Reshaping a minibinder against a fish FGD5-like protein

The binder covers a patch of strands and adjoining loops where nonpolar side chains lie among charged and polar ones. This surface belongs to FYVE, RhoGEF and PH domain-containing protein 5-like isoform X1 from Notothenia coriiceps, and the sequence here may be just one domain of it.

Target sequence: MSITQVTVTEEGSISGALQRSKKTKRNWKKLWFLLRDKVLYTYRVQEEKVASESLPLLGFTVKLPEKQWGEEEANVFQLYHKNTLYYSFRAEDTYTAERWVNAMEEATVL

Starting minibinder, 83 residues: QSKEEEEEALKEADDFADFLLIIFANPNFKDKSEFKAAEKKFDEFIRYYRKALKKDKNNKKLSKTFEFYKKFFRKFIASIRKQ

Computed backbone of the complex, before any changes:
């Protein structure tokens, strides 16, 4: 039995570094994230004990950026709520981006 | 009627989610009055949702949304107490 099937529960609890920018400002800041129980916790560094932000993702939409973003920033994905862009994220590679997109999309619905 | 009450409940859930987004984007509860205001708003949310659910007991989306935010807020309170 592969640990990967139990990892679906663990991948509902995914953590790691991503670059983040508020809205479309494209001023990327490397931060540490933990997504657990549909809440995205943000830490300035992995060693912090208290999250600097906690964002419940229920009702958010994960989108890929429009064409003018996407081709130079292939590993970028965005969180929207009520047609408002909240955050853009950039992963180090496509595999990492896909894992985060899938996990966040699961967290946006019950 | 029932449709009107569902629309009010969804609007109230929306308002509470917006309130949570404001709180958790800026988690600076520096004094007890701000924390107490958040608890009062949460109590109002609980009362409103219970009223709406009494009239539409089979609305699973509304019920699950209510339970999610209730659980989230309780975890937030526990997190603050550990600081």
């Amino acid at each position: 039995m592969s640990i990967t099937q139990v990892t679906v529960t663990e991948e509902g609890s995914i953590s790691g570094a991503l670059q983040r920018s508020k809205k479309t400002k494209r001023n990327w800041k490397k931060l540490w994230f933990l997504l657990r129980d549909k809440v995205l916790y943000t830490y300035r560094v992995q060693e912090e004990k208290v999250a600097s932000e906690s964002l419940p993702l229920l009702g958010f939409t994960v989108k890929l950026p429009e064409k003018q973003w996407g081709e130079e920033e292939a590993n970028v994905f965005q969180l929207y709520h009520k047609n408002t862009l909240y955050y853009s994220f950039r992963a180090e590679d496509t595999y990492t981006a896909e894992r985060w997109v899938n996990a966040m999309e699961e967290a946006t619905v019950l | 009627q029932s449709k009107e009450e569902e629309e009010e409940a969804l609007k109230e859930a929306d308002d509470f989610a917006d309130f949570l987004l404001i709180i958790f984007a800026n988690p600076n509860f520096k004094d007890k009055s701000e924390f107490k205001a958040a608890e009062k708003k949460f109590d109002e949310f609980i009362r409103y949702y219970r009223k709406a659910l009494k009239k539409d007991k089979n609305n699973k989306k509304l019920s699950k949304t209510f339970e999610f935010y209730k659980k989230f807020f309780r975890k937030f309170i526990a997190s603050i107490r550990k600081q």

All structures and binding outcomes below are computed, and none is measured. The binder meets the target mainly through helices 1 and 3. Each step makes one or more replacements in the best design so far and is compared with it.

Does Tyr69→Trp, at a helix 3 position resting against target Leu58, affect binding? It seems to: predicted binding improves, and Trp69 is kept. The tryptophan reaches target Pro56 as well as Leu58, while binder Leu21 gains contact with target Tyr86. The larger ring probably covers more of this nonpolar patch.

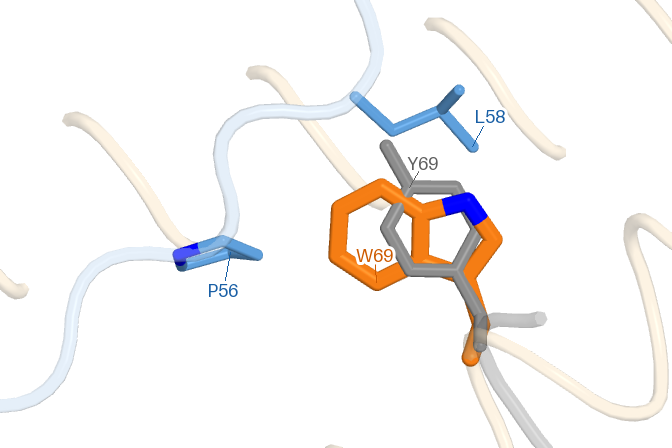
Tyr69→Trp beside target Pro56 and Leu58, with the old side chain gray, the new one orange and target residues blue. Each close-up shows one of several predicted models, with close polar atoms joined by dashes; the text goes by what most predictions agree on, which may be fewer bonds.

Asp18, in binder helix 1, hydrogen-bonds to target His81 and lies against target Lys82 in a salt bridge. Would Asp18→Arg be an upgrade? No, the prediction is a large downgrade, and Asp18 stays. The variant has no reliable placement on the target, plausibly because a positive side chain now faces a positive lysine.

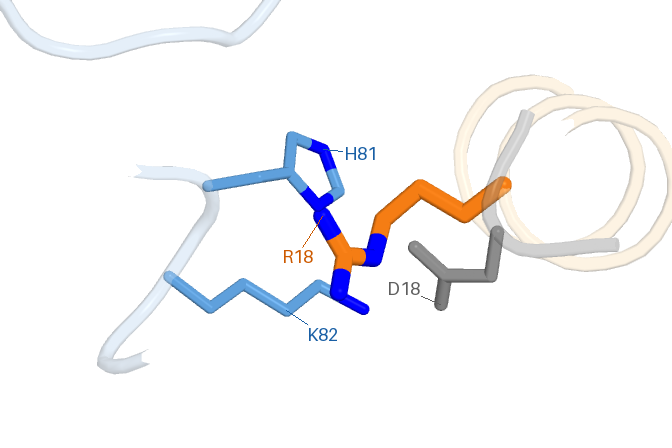
Asp18→Arg laid onto the earlier design's pose, with target His81 and Lys82.

Binder Ser79, in helix 3, has no lasting contact with the target. Does the Ser79→Ile variant bind more tightly? No, modelled binding is weaker, so the replacement is set aside. The bound arrangement is uncertain, and the contacts offer no explanation.

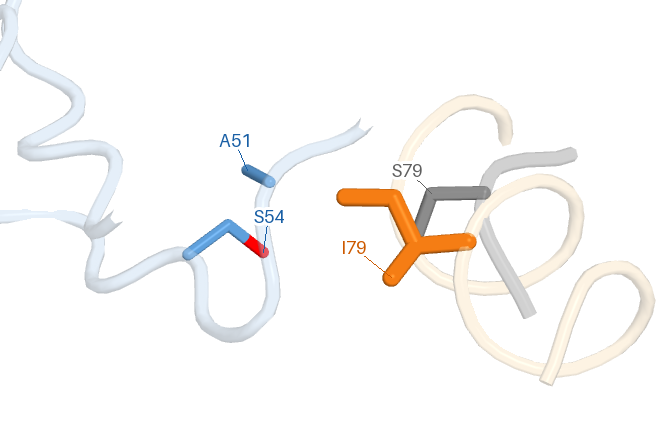
Ser79→Ile with target Ala51 and Ser54.

Could you say whether Phe68→Arg is favourable, given that this helix 3 ring lies against target Lys38, Pro56 and Leu58? It is predicted to be strongly unfavourable and is dropped. No dependable complex emerges. Arginine likely gives up the ring's nonpolar packing while bringing positive charge close to target Lys38.

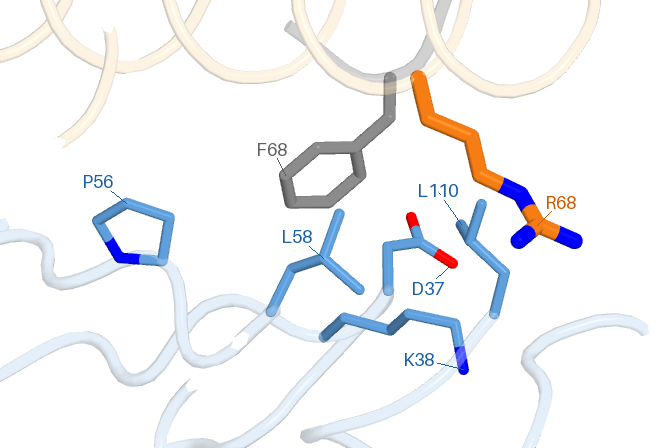
Phe68→Arg laid onto the earlier design's pose, with target Lys38, Pro56 and Leu58.

One turn along helix 3, binder Phe72 touches target Val39 and Pro56. Briefly, what does Phe72→Leu do? It impairs computed binding, and Phe72 remains. The variant cannot be placed with confidence. Leucine is also nonpolar, so the loss suggests that the size or flat shape of the ring matters.

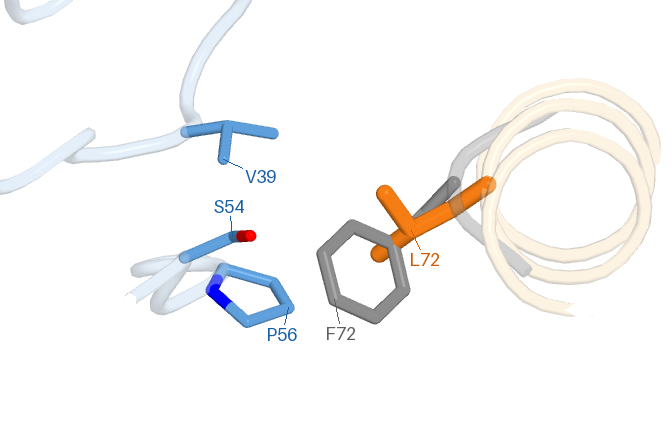
Phe72→Leu with target Val39, Ser54 and Pro56.

Lys64, in binder helix 3, leans on Leu110, the last residue of the target sequence. Does Lys64→Phe affect binding? It seems to: predicted binding weakens, and the lysine stays. The new contacts are unclear, though a rigid ring may fit this edge less easily than a flexible lysine.

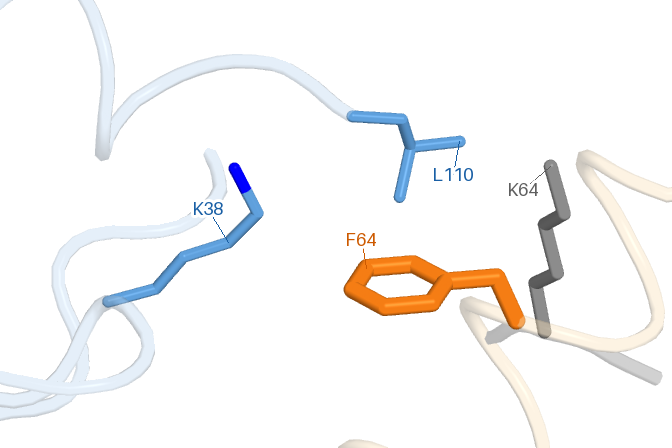
Lys64→Phe with target Lys38 and Leu110.

Suppose Phe68→Tyr, Ser79→Ile and Gln83→Asn are made together. Binder Phe68 sits against target Lys38, Pro56 and Leu58, while Ser79 and the terminal Gln83 have no steady partners in the best design so far. Would that be an upgrade? Yes, a predicted upgrade, and all three are carried forward.

Tyr68 keeps the old contacts, adds target Val39 and Leu110, and hydrogen-bonds to the target backbone at Lys38, Leu57 and Leu58. Ile79 settles against target Tyr41 and Ala51, and Asn83 hydrogen-bonds to the backbone of that alanine. The tyrosine hydroxyl may anchor a ring that already fits, but no single replacement can take the credit. Ser79→Ile did poorly alone, so its effect may depend on its companions.

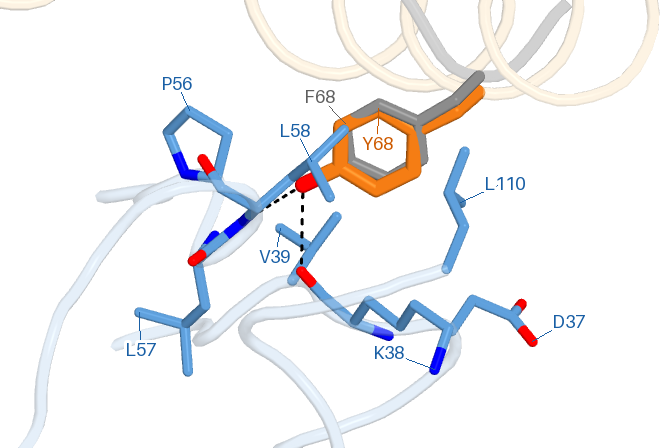
Phe68→Tyr with target Lys38, Val39, Pro56, Leu57, Leu58 and Leu110.

Binder Asp18 still forms its salt bridge with target Lys82. Does the Asp18→Ser variant bind more tightly than the best design so far? No, computed binding is weaker, and the aspartate is retained. Serine only grazes target His81 and Lys82, and is probably too short and too neutral to stand in for a carboxylate.

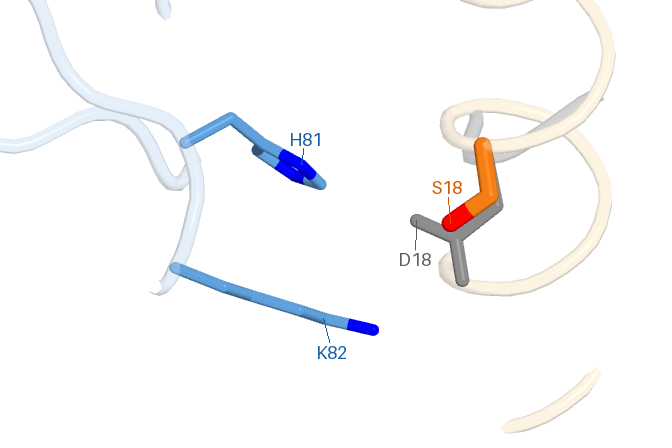
Asp18→Ser with target His81 and Lys82.

Is Tyr68→Trp a favourable change, where the binder's tyrosine both packs against the target and bonds to its backbone? No, the prediction is very unfavourable, and Tyr68 stays. The variant finds no convincing position. The double ring is probably too bulky here, and it lacks the hydroxyl that reaches the backbone.

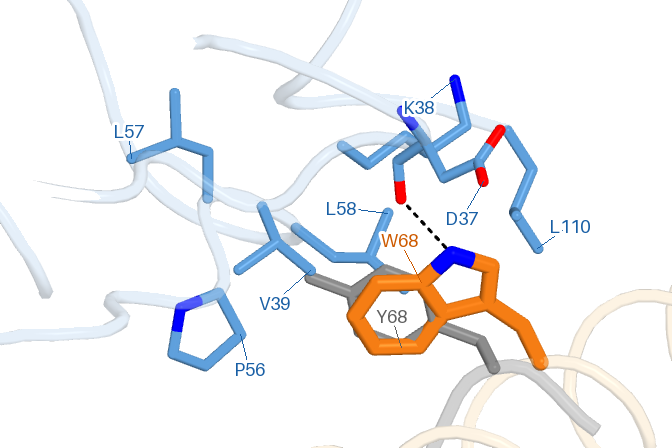
Tyr68→Trp with target Lys38, Val39, Pro56, Leu57, Leu58 and Leu110.

Phe76, in binder helix 3, only brushes target Ser54. What does Phe76→Leu do to binding? It greatly impairs modelled binding and is discarded. No trustworthy arrangement results, and so light a contact does not explain the loss. The ring might instead support the binder's own fold.

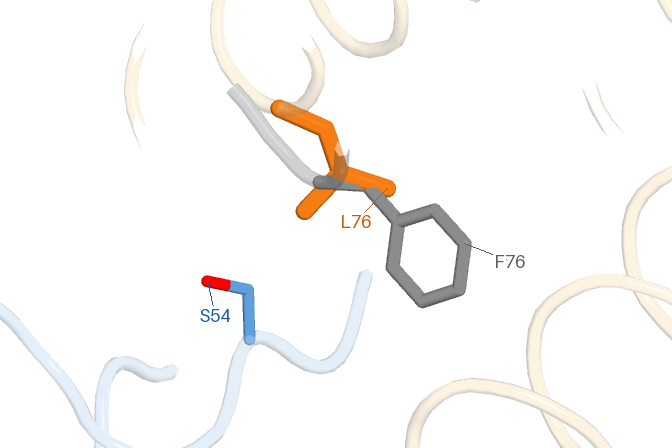
Phe76→Leu with target Ser54.

The binder has its own Lys82, at the end of helix 3, resting on target Val50. Does Lys82→Ala affect binding? It appears to: predicted binding improves, and Ala82 is adopted. Alanine hardly reaches target Val50, so added contact cannot account for the gain. It may help by favouring the helix or by removing an unpaired charge.

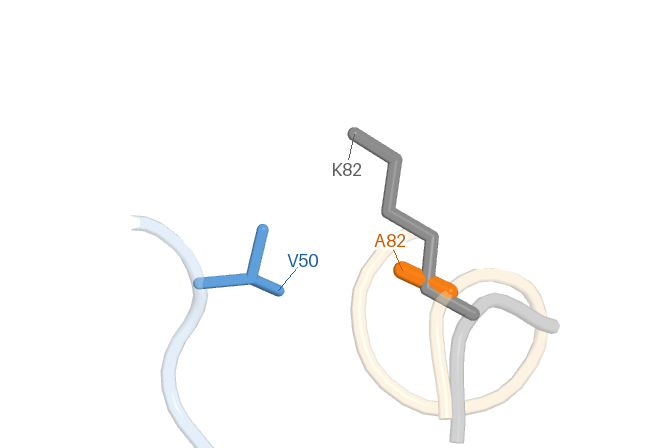
Binder Lys82→Ala with target Val50.

Suppose Asp18→Ser comes with Lys30→Glu, in a binder loop, and Tyr49→Glu, in helix 2. Of the old residues, only Asp18 steadily touches the target, through packing and a salt bridge with Lys82. Is this an upgrade? No, it is a computed downgrade, and none is kept. Ser18 hydrogen-bonds to target Lys82, neither glutamate finds a steady partner, and binder Lys71 gains a salt bridge with target Asp37. Losing the charge pair at position 18 is a plausible cause, since Asp18→Ser also fared worse alone.

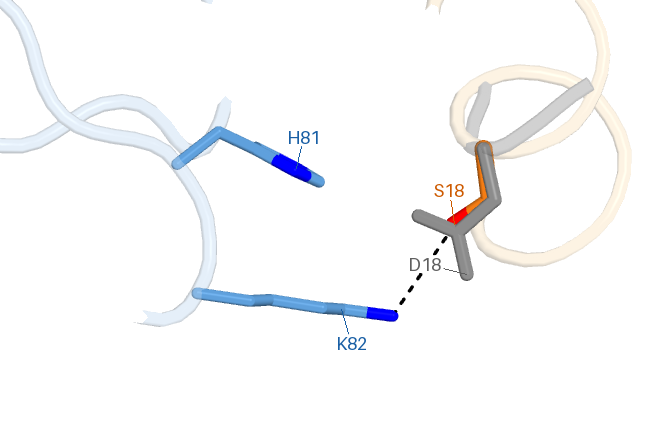
Asp18→Ser with target His81 and Lys82.

Pro27, in a binder loop, makes glancing contact with target Lys22. Does the Pro27→Val variant bind more tightly? No, predicted binding is far weaker, and the proline stays. The variant's position is unresolved, and the old contact explains little. Proline restricts the backbone, so it may hold the loop after helix 1 in a useful shape.

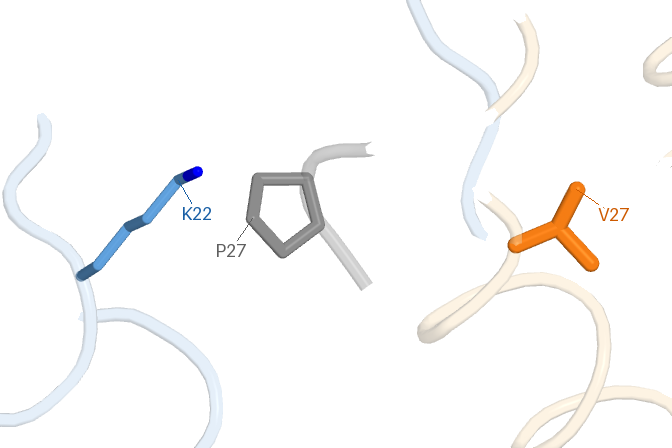
Pro27→Val laid onto the earlier design's pose, with target Lys22.

Phe24, in binder helix 1, nestles against target Glu53, Ser54, Leu55 and Tyr87. Could you say whether Phe24→Tyr is favourable? Yes, it is predicted to be highly favourable, and Tyr24 is carried forward. The ring keeps its neighbours and adds hydrogen bonds to target Glu53 and Tyr87. Elsewhere, binder Ile79 gains contact with target Glu53, while binder Asp18 loses its packing against target Lys82 but keeps the salt bridge. The hydroxyl probably helps by satisfying nearby polar groups without disturbing the ring's fit.

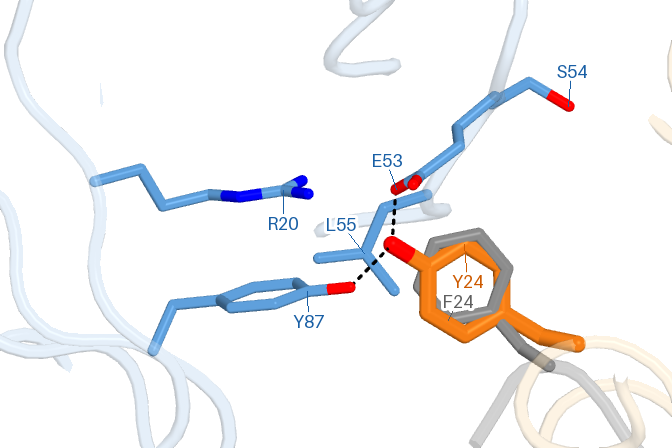
Phe24→Tyr with target Glu53, Ser54, Leu55 and Tyr87.

Binder Leu21, also in helix 1, fits among target Pro56, Phe60, His81 and Tyr86. Briefly, Leu21→Val and binding? Modelled binding is severely impaired, so Leu21 remains. Valine holds on to target Phe60 and Tyr86 but misses Pro56 and His81. Binder Asp18 picks up a hydrogen bond to target His81 and packing with target Lys82, yet binder Tyr24 loses its bond to target Tyr87. The shorter side chain likely underfills the site and shifts its neighbours.

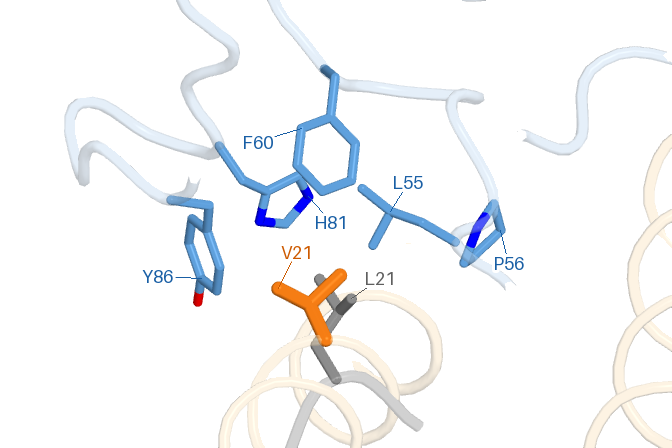
Leu21→Val with target Pro56, Phe60, His81 and Tyr86.

Binder Asp14, in helix 1, forms a salt bridge with target Lys82. In helix 3, Lys71 pairs with target Asp37, and Phe72 covers target Val39, Ser54 and Pro56. Do Asp14→Tyr, Lys71→Ile and Phe72→Tyr together affect binding? They seem to: predicted binding weakens sharply, and the set is rejected. No clear bound structure emerges. Removing both salt bridges could be responsible, but this step cannot separate the three replacements.

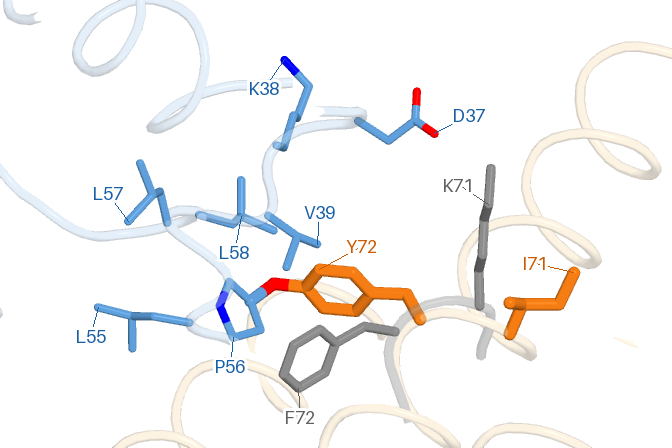
Phe72→Tyr and Lys71→Ile with target Asp37, Lys38, Val39 and Pro56.

Binder Ile79 now lies against target Tyr41, Ala51 and Glu53. Would swapping in Ile79→Met be an upgrade? No, it is a large computed downgrade, and isoleucine stays. Methionine runs along the target from Ala51 to Ser54 but leaves Tyr41, and binder Leu21 loses contact with target Pro56. The compact, branched isoleucine may seat the binder better than a long, flexible chain does.

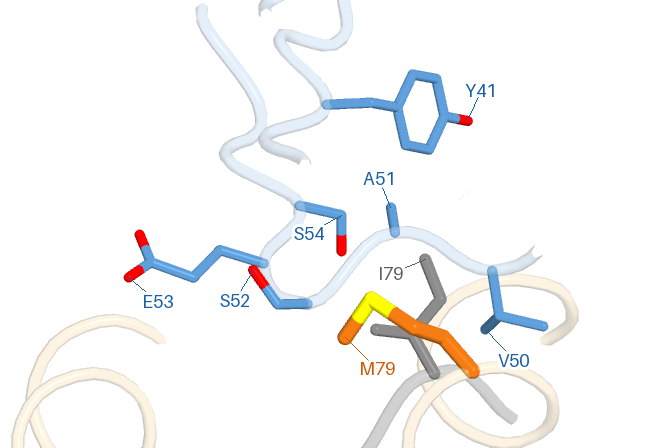
Ile79→Met with target Tyr41, Ala51, Ser52, Glu53 and Ser54.

With binder Phe72 resting on target Val39, Ser54 and Pro56, does Phe72→Tyr alone give tighter binding? No, predicted binding is essentially unchanged, and Phe72 is retained. Tyrosine preserves those contacts and adds a hydrogen bond to the backbone of target Ser54, which may only repay the cost of taking the hydroxyl out of water. This suggests that the earlier loss with Asp14→Tyr and Lys71→Ile comes from one or both of them, or from the combination.

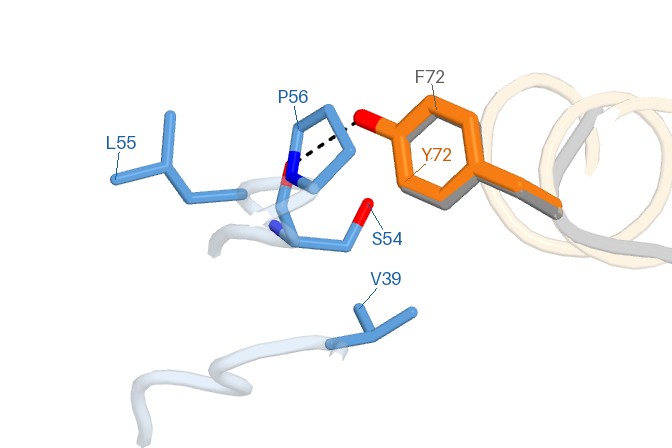
Phe72→Tyr with target Val39, Ser54, Leu55 and Pro56.

The best design overall carries Phe24→Tyr, Phe68→Tyr, Tyr69→Trp, Ser79→Ile, Lys82→Ala and Gln83→Asn. It is predicted to bind far better than the starting design, and its interface is modelled with confidence.

Final sequence: QSKEEEEEALKEADDFADFLLIIYANPNFKDKSEFKAAEKKFDEFIRYYRKALKKDKNNKKLSKTFEYWKKFFRKFIAIIRAN

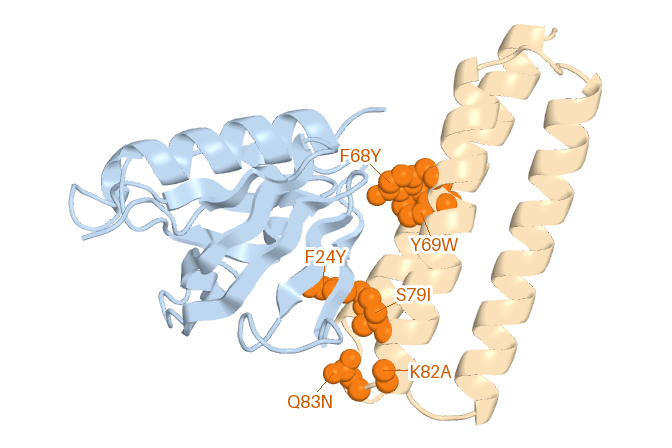
The whole final complex, with the target pale blue, the binder pale orange and side chains that differ from the start as orange spheres.

The predictions favour a binder that surrounds the target stretch from Glu53 to Leu58 with closely fitting, mostly aromatic side chains. Helix 1 supplies leucine at 21 and a tyrosine at 24 that bonds to target Glu53 and Tyr87. Helix 3 supplies a tyrosine at 68 that bonds to the target backbone, tryptophan at 69, and phenylalanine or tyrosine at 72.

Around this core, they favour complementary charges, with binder Asp14 and Asp18 facing target Lys82 and binder Lys71 facing target Asp37, though only Asp18 is tested alone. Near the binder's end, the preferred combination is Ile79 against target Tyr41, a small Ala82, and Asn83 bonding to target Arg44 and the Ala51 backbone.

They argue against arginine at binder positions 18 or 68, serine at 18, tryptophan at 68, phenylalanine at 64, methionine at 79, and smaller side chains at 21 or 72. They also favour keeping binder Pro27 and Phe76, however lightly these touch the target.